Reading the interface between a minibinder and a glyoxalase

How can a small helical protein grip a surface that mixes charged side chains, exposed backbone and hydrophobic patches? Burying a polar group costs it its water, so the binder must offer a partner in return while also fitting the nonpolar parts. Here the target is a glyoxalase from Mycobacteriales, and the binder has 66 residues in three helices. All structures and binding outcomes are computed predictions, and experiments might show otherwise.

Target sequence: MKLSRITIYTPAPVLQYAADSYAALLGAASVTGEDERGQLVEVTDADGFTIELRPVQLGPSEAITVTRLEFRGPDAEAAAERLHDETGGVQRHLYGGHWDTISGNTVRMIGPGQDVDPVERTRISAAIRRGELEQELERMNKSTR

Starting binder: SEMYYRQLYRAAEKQLISLKKEKPGRTDDQSLFEAGYAYLLDLAEDVDVDKERVKEVVREVVKKVN

Here is the predicted structure of the unmutated complex.
């Protein structure tokens, strides 16, 4: 079984921004279309995986659900560079690799060997629970970027 | 604890100030709220936090920086 498509309901004012960001992430072109449900934008990667964006009426921002999308593979570093060129928001992640936000969703890009090992992840999360979040962010930033 | 949410506030403030500088076309209240909330939830990935408190923190930061 293989995931082939995900639909992300995107606030209409930021639809094109989100489409451009996902296009940069996947290294693909966005394709705007329309079907019986209305407007959509599709971004399909080389393997046929499609991110479908559909506009939604902007509700209270407090009700949005954050989805986390994790992308792994040898292209992850290049995807992070493309996304950063588009958004300016790509950062190193405390648990390894890089991440950004696209219209309220988190995207993670994890290249080979970029995961923080389980012992270090446990140490970091325990430190965060103790109120040492700023110290852990500083430690990450002082390491080789 | 209340100390933890103060640290989230400072982290979100630094993040959103940086975002406004790096990508000025994305600085409306909704865009900043979405970025700030996703950022704080990701920082708290392994910590059980009150999501409504996190949203309140982000609203306060957006109001301050925007």
């Amino acid at each position: 079984m293989k995931l082939s498509r995900i639909t992300i309901y995107t606030p209409a004012p930021v639809l094109q921004y989100a489409a451009d960001s996902y296009a940069a992430l996947l290294g693909a072109a966005s394709v705007t279309g329309e079907d019986e449900r209305g407007q959509l934008v599709e971004v399909t990667d080389a393997d046929g995986f499609t991110i479908e964006l559909r506009p939604v009426q902007l509700g209270p921002s407090e009700a949005i659900t954050v989805t986390r999308l994790e992308f792994r593979g040898p292209d992850a570093e290049a995807a992070a560079e493309r996304l950063h060129d588009e958004t300016g928001g790509v950062q190193r992640h405390l648990y390894g690799g890089h991440w950004d936000t696209i219209s309220g969703n988190t995207v993670r890009m994890i290249g080979p060997g970029q995961d923080v090992d389980p012992v270090e992840r446990t140490r970091i999360s325990a430190a965060i629970r103790r109120g040492e979040l700023e110290q852990e962010l500083e430690r990450m930033n002082k390491s080789t970027r | 604890s209340e100390m933890y949410y103060r640290q989230l506030y400072r982290a979100a403030e630094k993040q959103l100030i940086s975002l406004k500088k790096e990508k000025p076309g994305r600085t409306d209240d909704q865009s900043l709220f979405e970025a700030g909330y996703a950022y704080l939830l990701d920082l708290a990935e392994d910590v059980d936090v009150d999501k409504e408190r996190v949203k309140e923190v982000v609203r306060e930061v957006v109001k301050k920086v925007n």

Each step mutates the binder and is compared with the working design, the best variant so far.

Does A35H leave predicted binding intact? Yes, essentially untouched. Ala35, in the binder's second helix, only grazes the target's Thr101, whereas histidine rests against it and forms a hydrogen bond. That bond may only repay the cost of shedding water, and alanine stays.

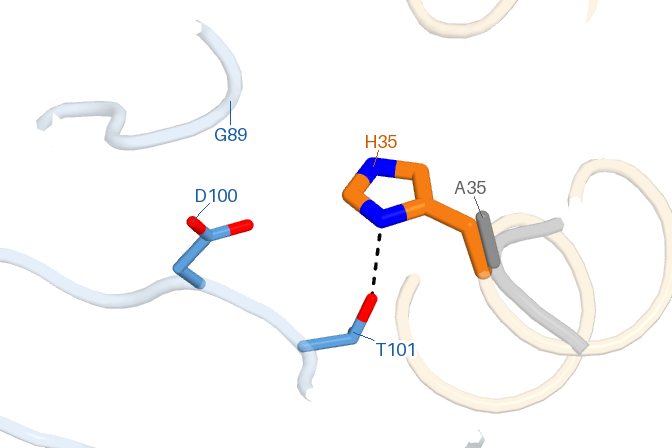
A35H, with the old side chain in gray, the new one in orange, and the target's Gly89, Asp100 and Thr101 in blue. These views use one predicted model apiece and draw its polar contacts as dashes; the discussion ignores those that don't recur across predictions.

Is modelled binding worse or better with G25R? Better. Gly25, in the loop after the binder's first helix, has no lasting contact, while arginine forms a salt bridge with the target's Asp100. The neighboring binder residue Arg26 also gains a hydrogen bond to the backbone of target Pro13. G25R joins the working design.

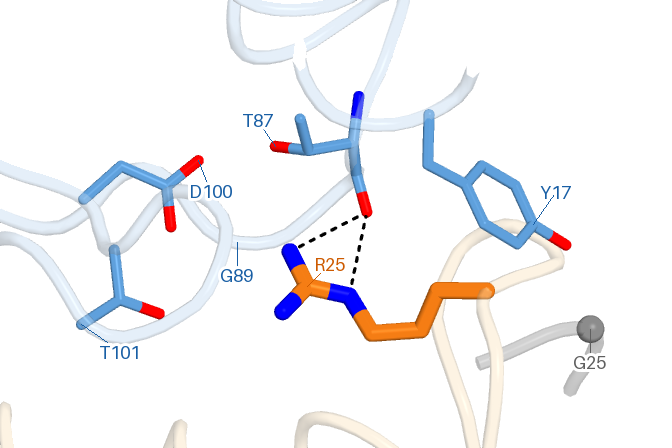
G25R beside the target's Tyr17, Thr87 and Asp100.

What is the expected binding outcome of Y4I? Probably a large improvement. Tyrosine and isoleucine both lie against the target's Ile128 from this first-helix position. The smaller, branched side chain may let the binder seat differently: its Met3 now meets target Arg130, its Leu19 meets target Gln91, and its Arg25 trades the Asp100 salt bridge for a hydrogen bond to the backbone of target Glu86. Y4I is carried forward.

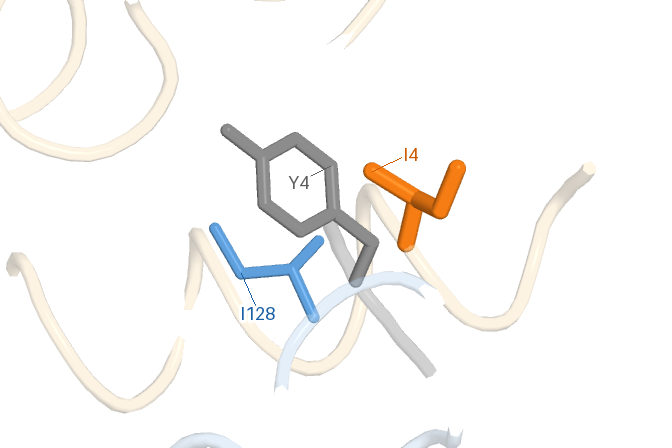
Y4I beside the target's Ile128.

How would you describe the predicted impact of Q15F on binding? Negligible, most likely. Gln15 in the first helix hydrogen-bonds to the target's Gln91, and phenylalanine gives that up to lean on target Trp99. The exchange appears about even, so the working design is unchanged.

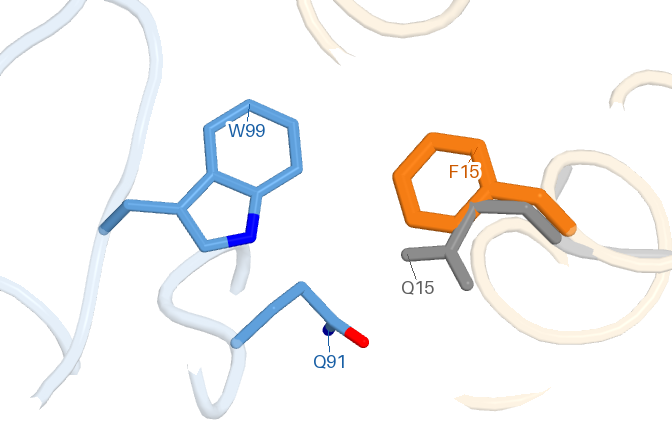
Q15F with the target's Gln91 and Trp99.

Does the reversal R25G leave computed binding intact? No, it impairs it. By now the binder's Arg25 hydrogen-bonds to the target backbone at Asp85, Glu86 and Thr87, and lies along the last two. Glycine keeps none of these contacts, so arginine stays.

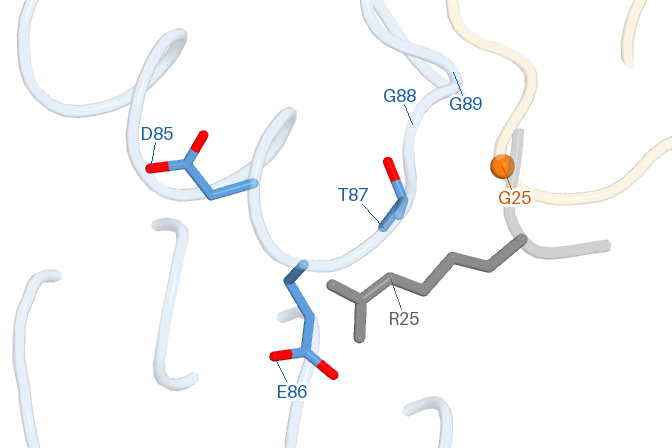
R25G beside the target stretch from Asp85 to Gly89.

Is predicted binding worse or better with L8I+R59I? Far worse. Leucine and isoleucine at first-helix position 8 both just brush the target's Leu133. In the third helix, Ile59 reaches target Ser61, where arginine had no stable partner. Meanwhile the binder's Met3, Ile4 and Gln7 lose contacts with target Arg130 and Ile128, suggesting a loosened first helix. Neither mutation can be blamed alone, and both are dropped.

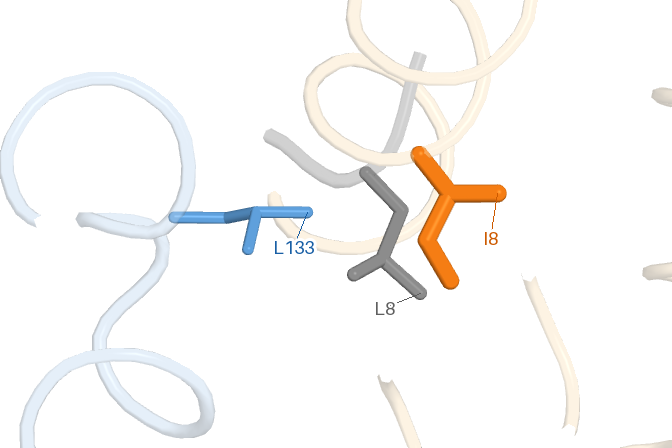
L8I near the target's Leu133.

What is the expected binding outcome of A35F? Probably no change. The binder's Ala35 scarcely reaches target Trp99 and Thr101, while phenylalanine settles against Gln91 and Trp99. The binder's Gln15 loses its hydrogen bond to Gln91, which may cancel the gain. The working design keeps alanine.

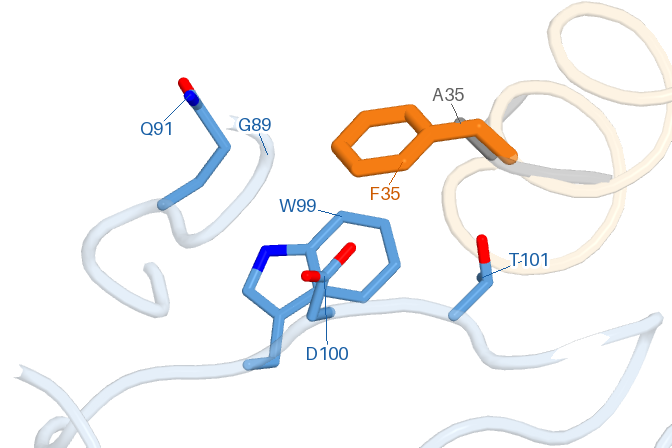
A35F among the target's Gln91, Trp99 and Thr101.

How would you describe the modelled impact of L19F+E22N? Most likely negligible. Both sit late in the first helix. Phenylalanine covers the same target residues as leucine, Gly89 and Gln91, and position 22 only skims the loop around target Gly88 either way. The pair is not kept.

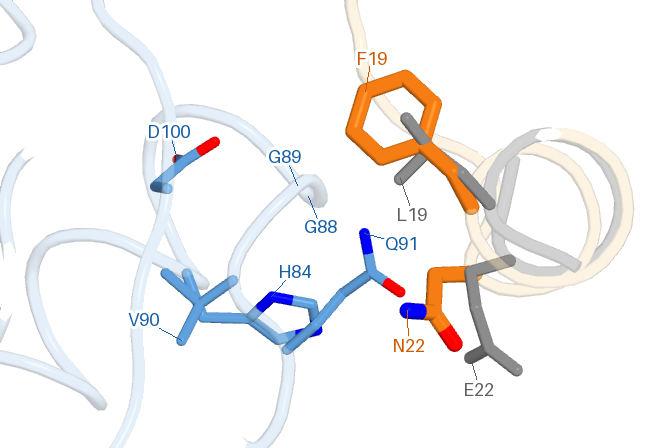
L19F+E22N beside the target's Gly88, Gly89, Val90 and Gln91.

Does R25N preserve predicted binding? No, it weakens it. Asparagine can form hydrogen bonds, yet it holds none of arginine's contacts with the target's Asp85, Glu86 and Thr87. Taken with glycine, this suggests that the binder's loop needs arginine's reach, its charge or both. Arginine remains.

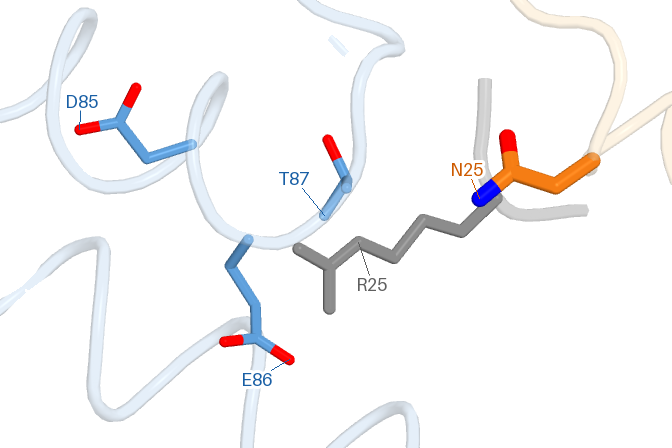
R25N near the target's Asp85, Glu86 and Thr87.

Is computed binding worse or better with E45W? Neither. Glu45, in the loop after the binder's second helix, forms salt bridges with target Arg68 and Arg121. Tryptophan instead lies against Arg121 and hydrogen-bonds to target Ser125, while the binder's Asp46 gains a salt bridge to target Arg129. Quite different chemistry seems to serve equally well, and glutamate stays.

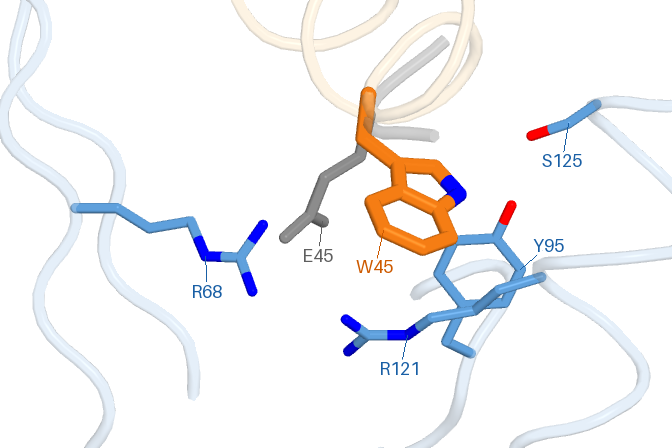
E45W with the target's Arg68, Arg121 and Ser125.

What binding outcome is expected from L43F? Probably a large loss. Leu43 in the second helix rests on the target's Ile124, whereas phenylalanine meets target Leu94, Leu133 and Leu137. Farther off, the binder's Leu19 lets go of target Gln91 and its Arg25 of target Thr87. The bulkier ring may push the binder out of its seat, and the mutation is discarded.

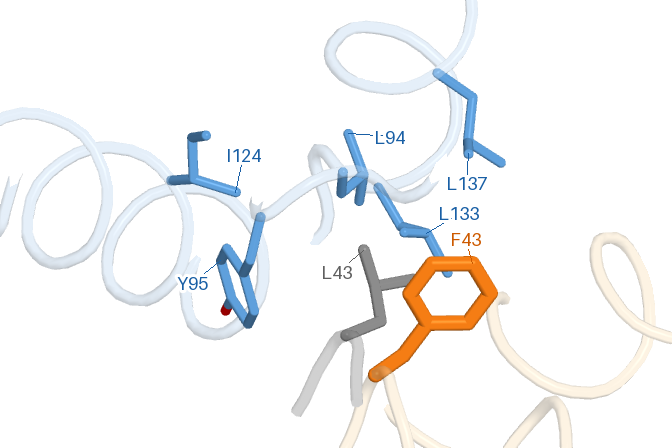
L43F among the target's Leu94, Ile124, Leu133 and Leu137.

How would you describe the predicted impact of Q7R+L19M? Strongly negative, most likely. Gln7 in the first helix hydrogen-bonds to the target backbone at Ile128, Glu132 and Leu133. Arginine replaces these bonds with one to the backbone of target Gly131 and a salt bridge to Glu134. The binder's Met19 loses leucine's hold on target Gly89 and Gln91, and the whole binder shifts. This step cannot separate the two mutations, and neither is kept.

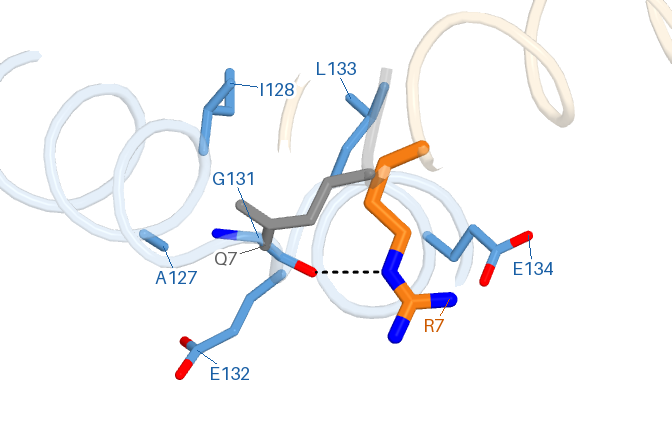
Q7R beside the target's Ile128, Gly131 and Glu134.

Does Q7E leave modelled binding intact? No, it impairs it. Glutamate keeps the backbone bonds to the target's Glu132 and Leu133 but loses the contact with Ile128. The likely reason is that glutamine's amide both donates and accepts hydrogen bonds, while a carboxylate only accepts. Glutamine stays.

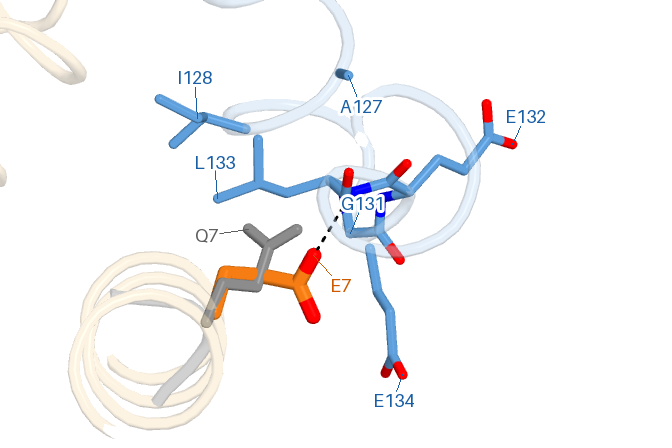
Q7E beside the target's Ile128, Glu132 and Leu133.

Is predicted binding worse or better with Q15F+A35F? Better. The binder's Phe15 exchanges a hydrogen bond for packing against target Gln91 and Trp99. Its Phe35 spreads over target Gly89, Trp99, Asp100 and Thr101, far beyond alanine's reach, and its Lys23 gains a bond to the backbone of target Val90. Each mutation was neutral alone, so the rings appear to cooperate around Trp99, outweighing contacts lost by the binder's Leu19 and Arg25. Both enter the working design.

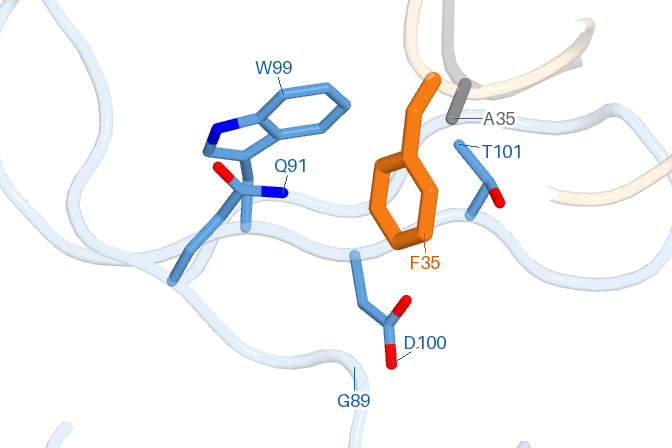
A35F with the target's Gly89, Trp99, Asp100 and Thr101.

What is the expected binding outcome of A38Q? Probably unchanged binding. Like alanine, glutamine at this second-helix position touches the target's Trp99, and it adds hydrogen bonds to target Thr106 and the Thr65 backbone. The binder's Gln30 loses its bond to target Pro60, perhaps offsetting them. Alanine is retained.

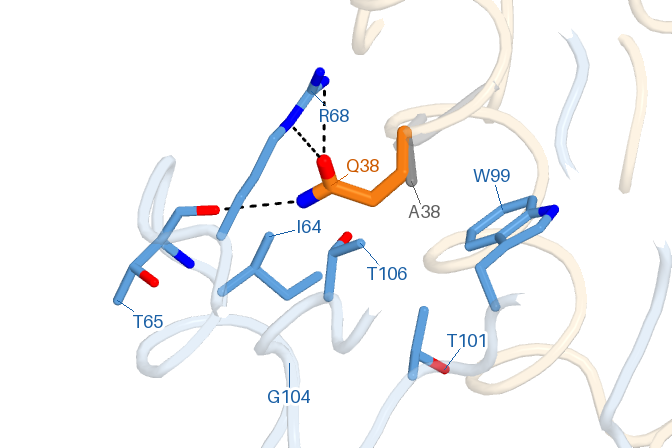
A38Q near the target's Thr65, Trp99 and Thr106.

How would you describe the computed impact of F15V? Negative, most likely. Valine is hydrophobic but apparently too short to reach the target's Gln91 and Trp99 as phenylalanine does. The binder's Lys23 also releases the target loop around Val90. Phenylalanine stays.

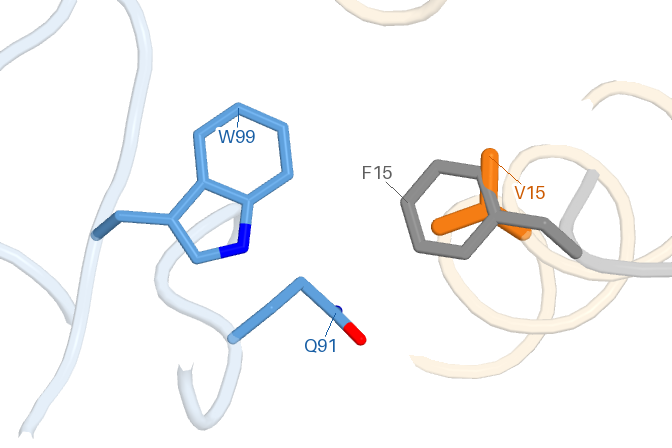
F15V with the target's Gln91 and Trp99.

Does R26F+F33N leave predicted binding intact? No, it impairs it severely. Arg26 in the binder's loop forms a salt bridge with target Asp100 and hydrogen bonds with Thr87 and Thr101, whereas phenylalanine lies on target Val14 and Tyr17. In the second helix, Asn33 loses phenylalanine's contact with target Ile64. The binder shifts position, and either mutation or both could be responsible. The pair is rejected.

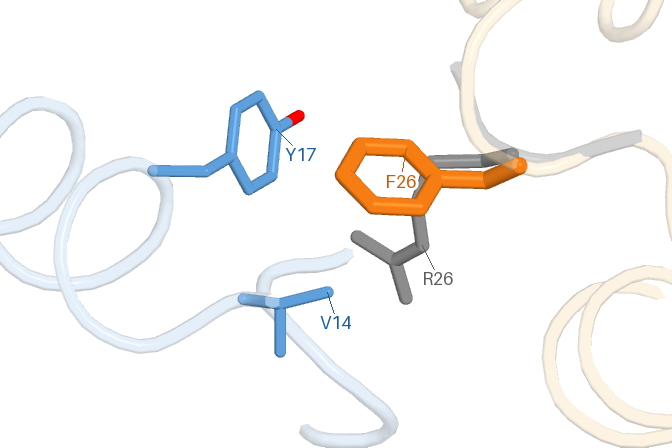
R26F near the target's Val14 and Tyr17, with the old binder laid onto the new pose.

The best design overall carries Y4I+Q15F+G25R+A35F. It is predicted to bind far better than the start, and its interface is modelled with confidence.

Final binder: SEMIYRQLYRAAEKFLISLKKEKPRRTDDQSLFEFGYAYLLDLAEDVDVDKERVKEVVREVVKKVN

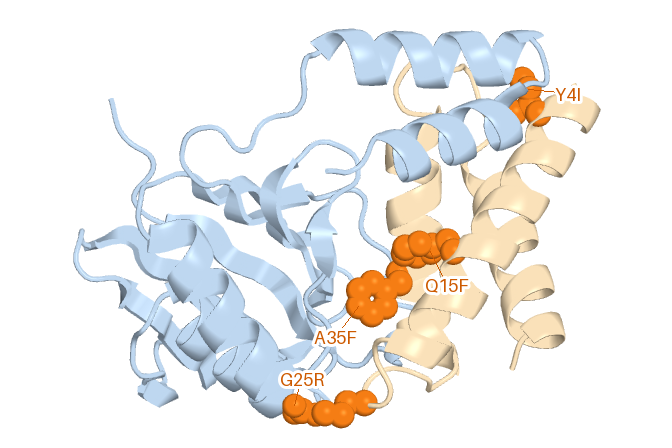
The final complex, with the target in pale blue, the binder in pale orange and the side chains changed by Y4I+Q15F+G25R+A35F as orange spheres.

The predictions favor a binder that holds several patches at once. Around the target's Ile128 and Leu133, they prefer isoleucine to tyrosine at binder position 4, and glutamine at 7 to pair with exposed backbone. Around target Trp99, they favor phenylalanines at 15 and 35 together. In the binder's loop, they favor arginine at 25, reaching the backbone of target Asp85 and Glu86, and in its second helix, leucine at 43 against target Ile124. The binder's Arg26 and Phe33 also seem worth keeping, though they were only changed as a pair.

The same predictions argue against glycine or asparagine at 25, valine at 15, glutamate at 7 and phenylalanine at 43, as well as the pairs L8I+R59I and Q7R+L19M. Extra hydrogen bonds from positions 35 and 38 bring no clear predicted gain, so weigh each new contact against what the rest of the interface gives up.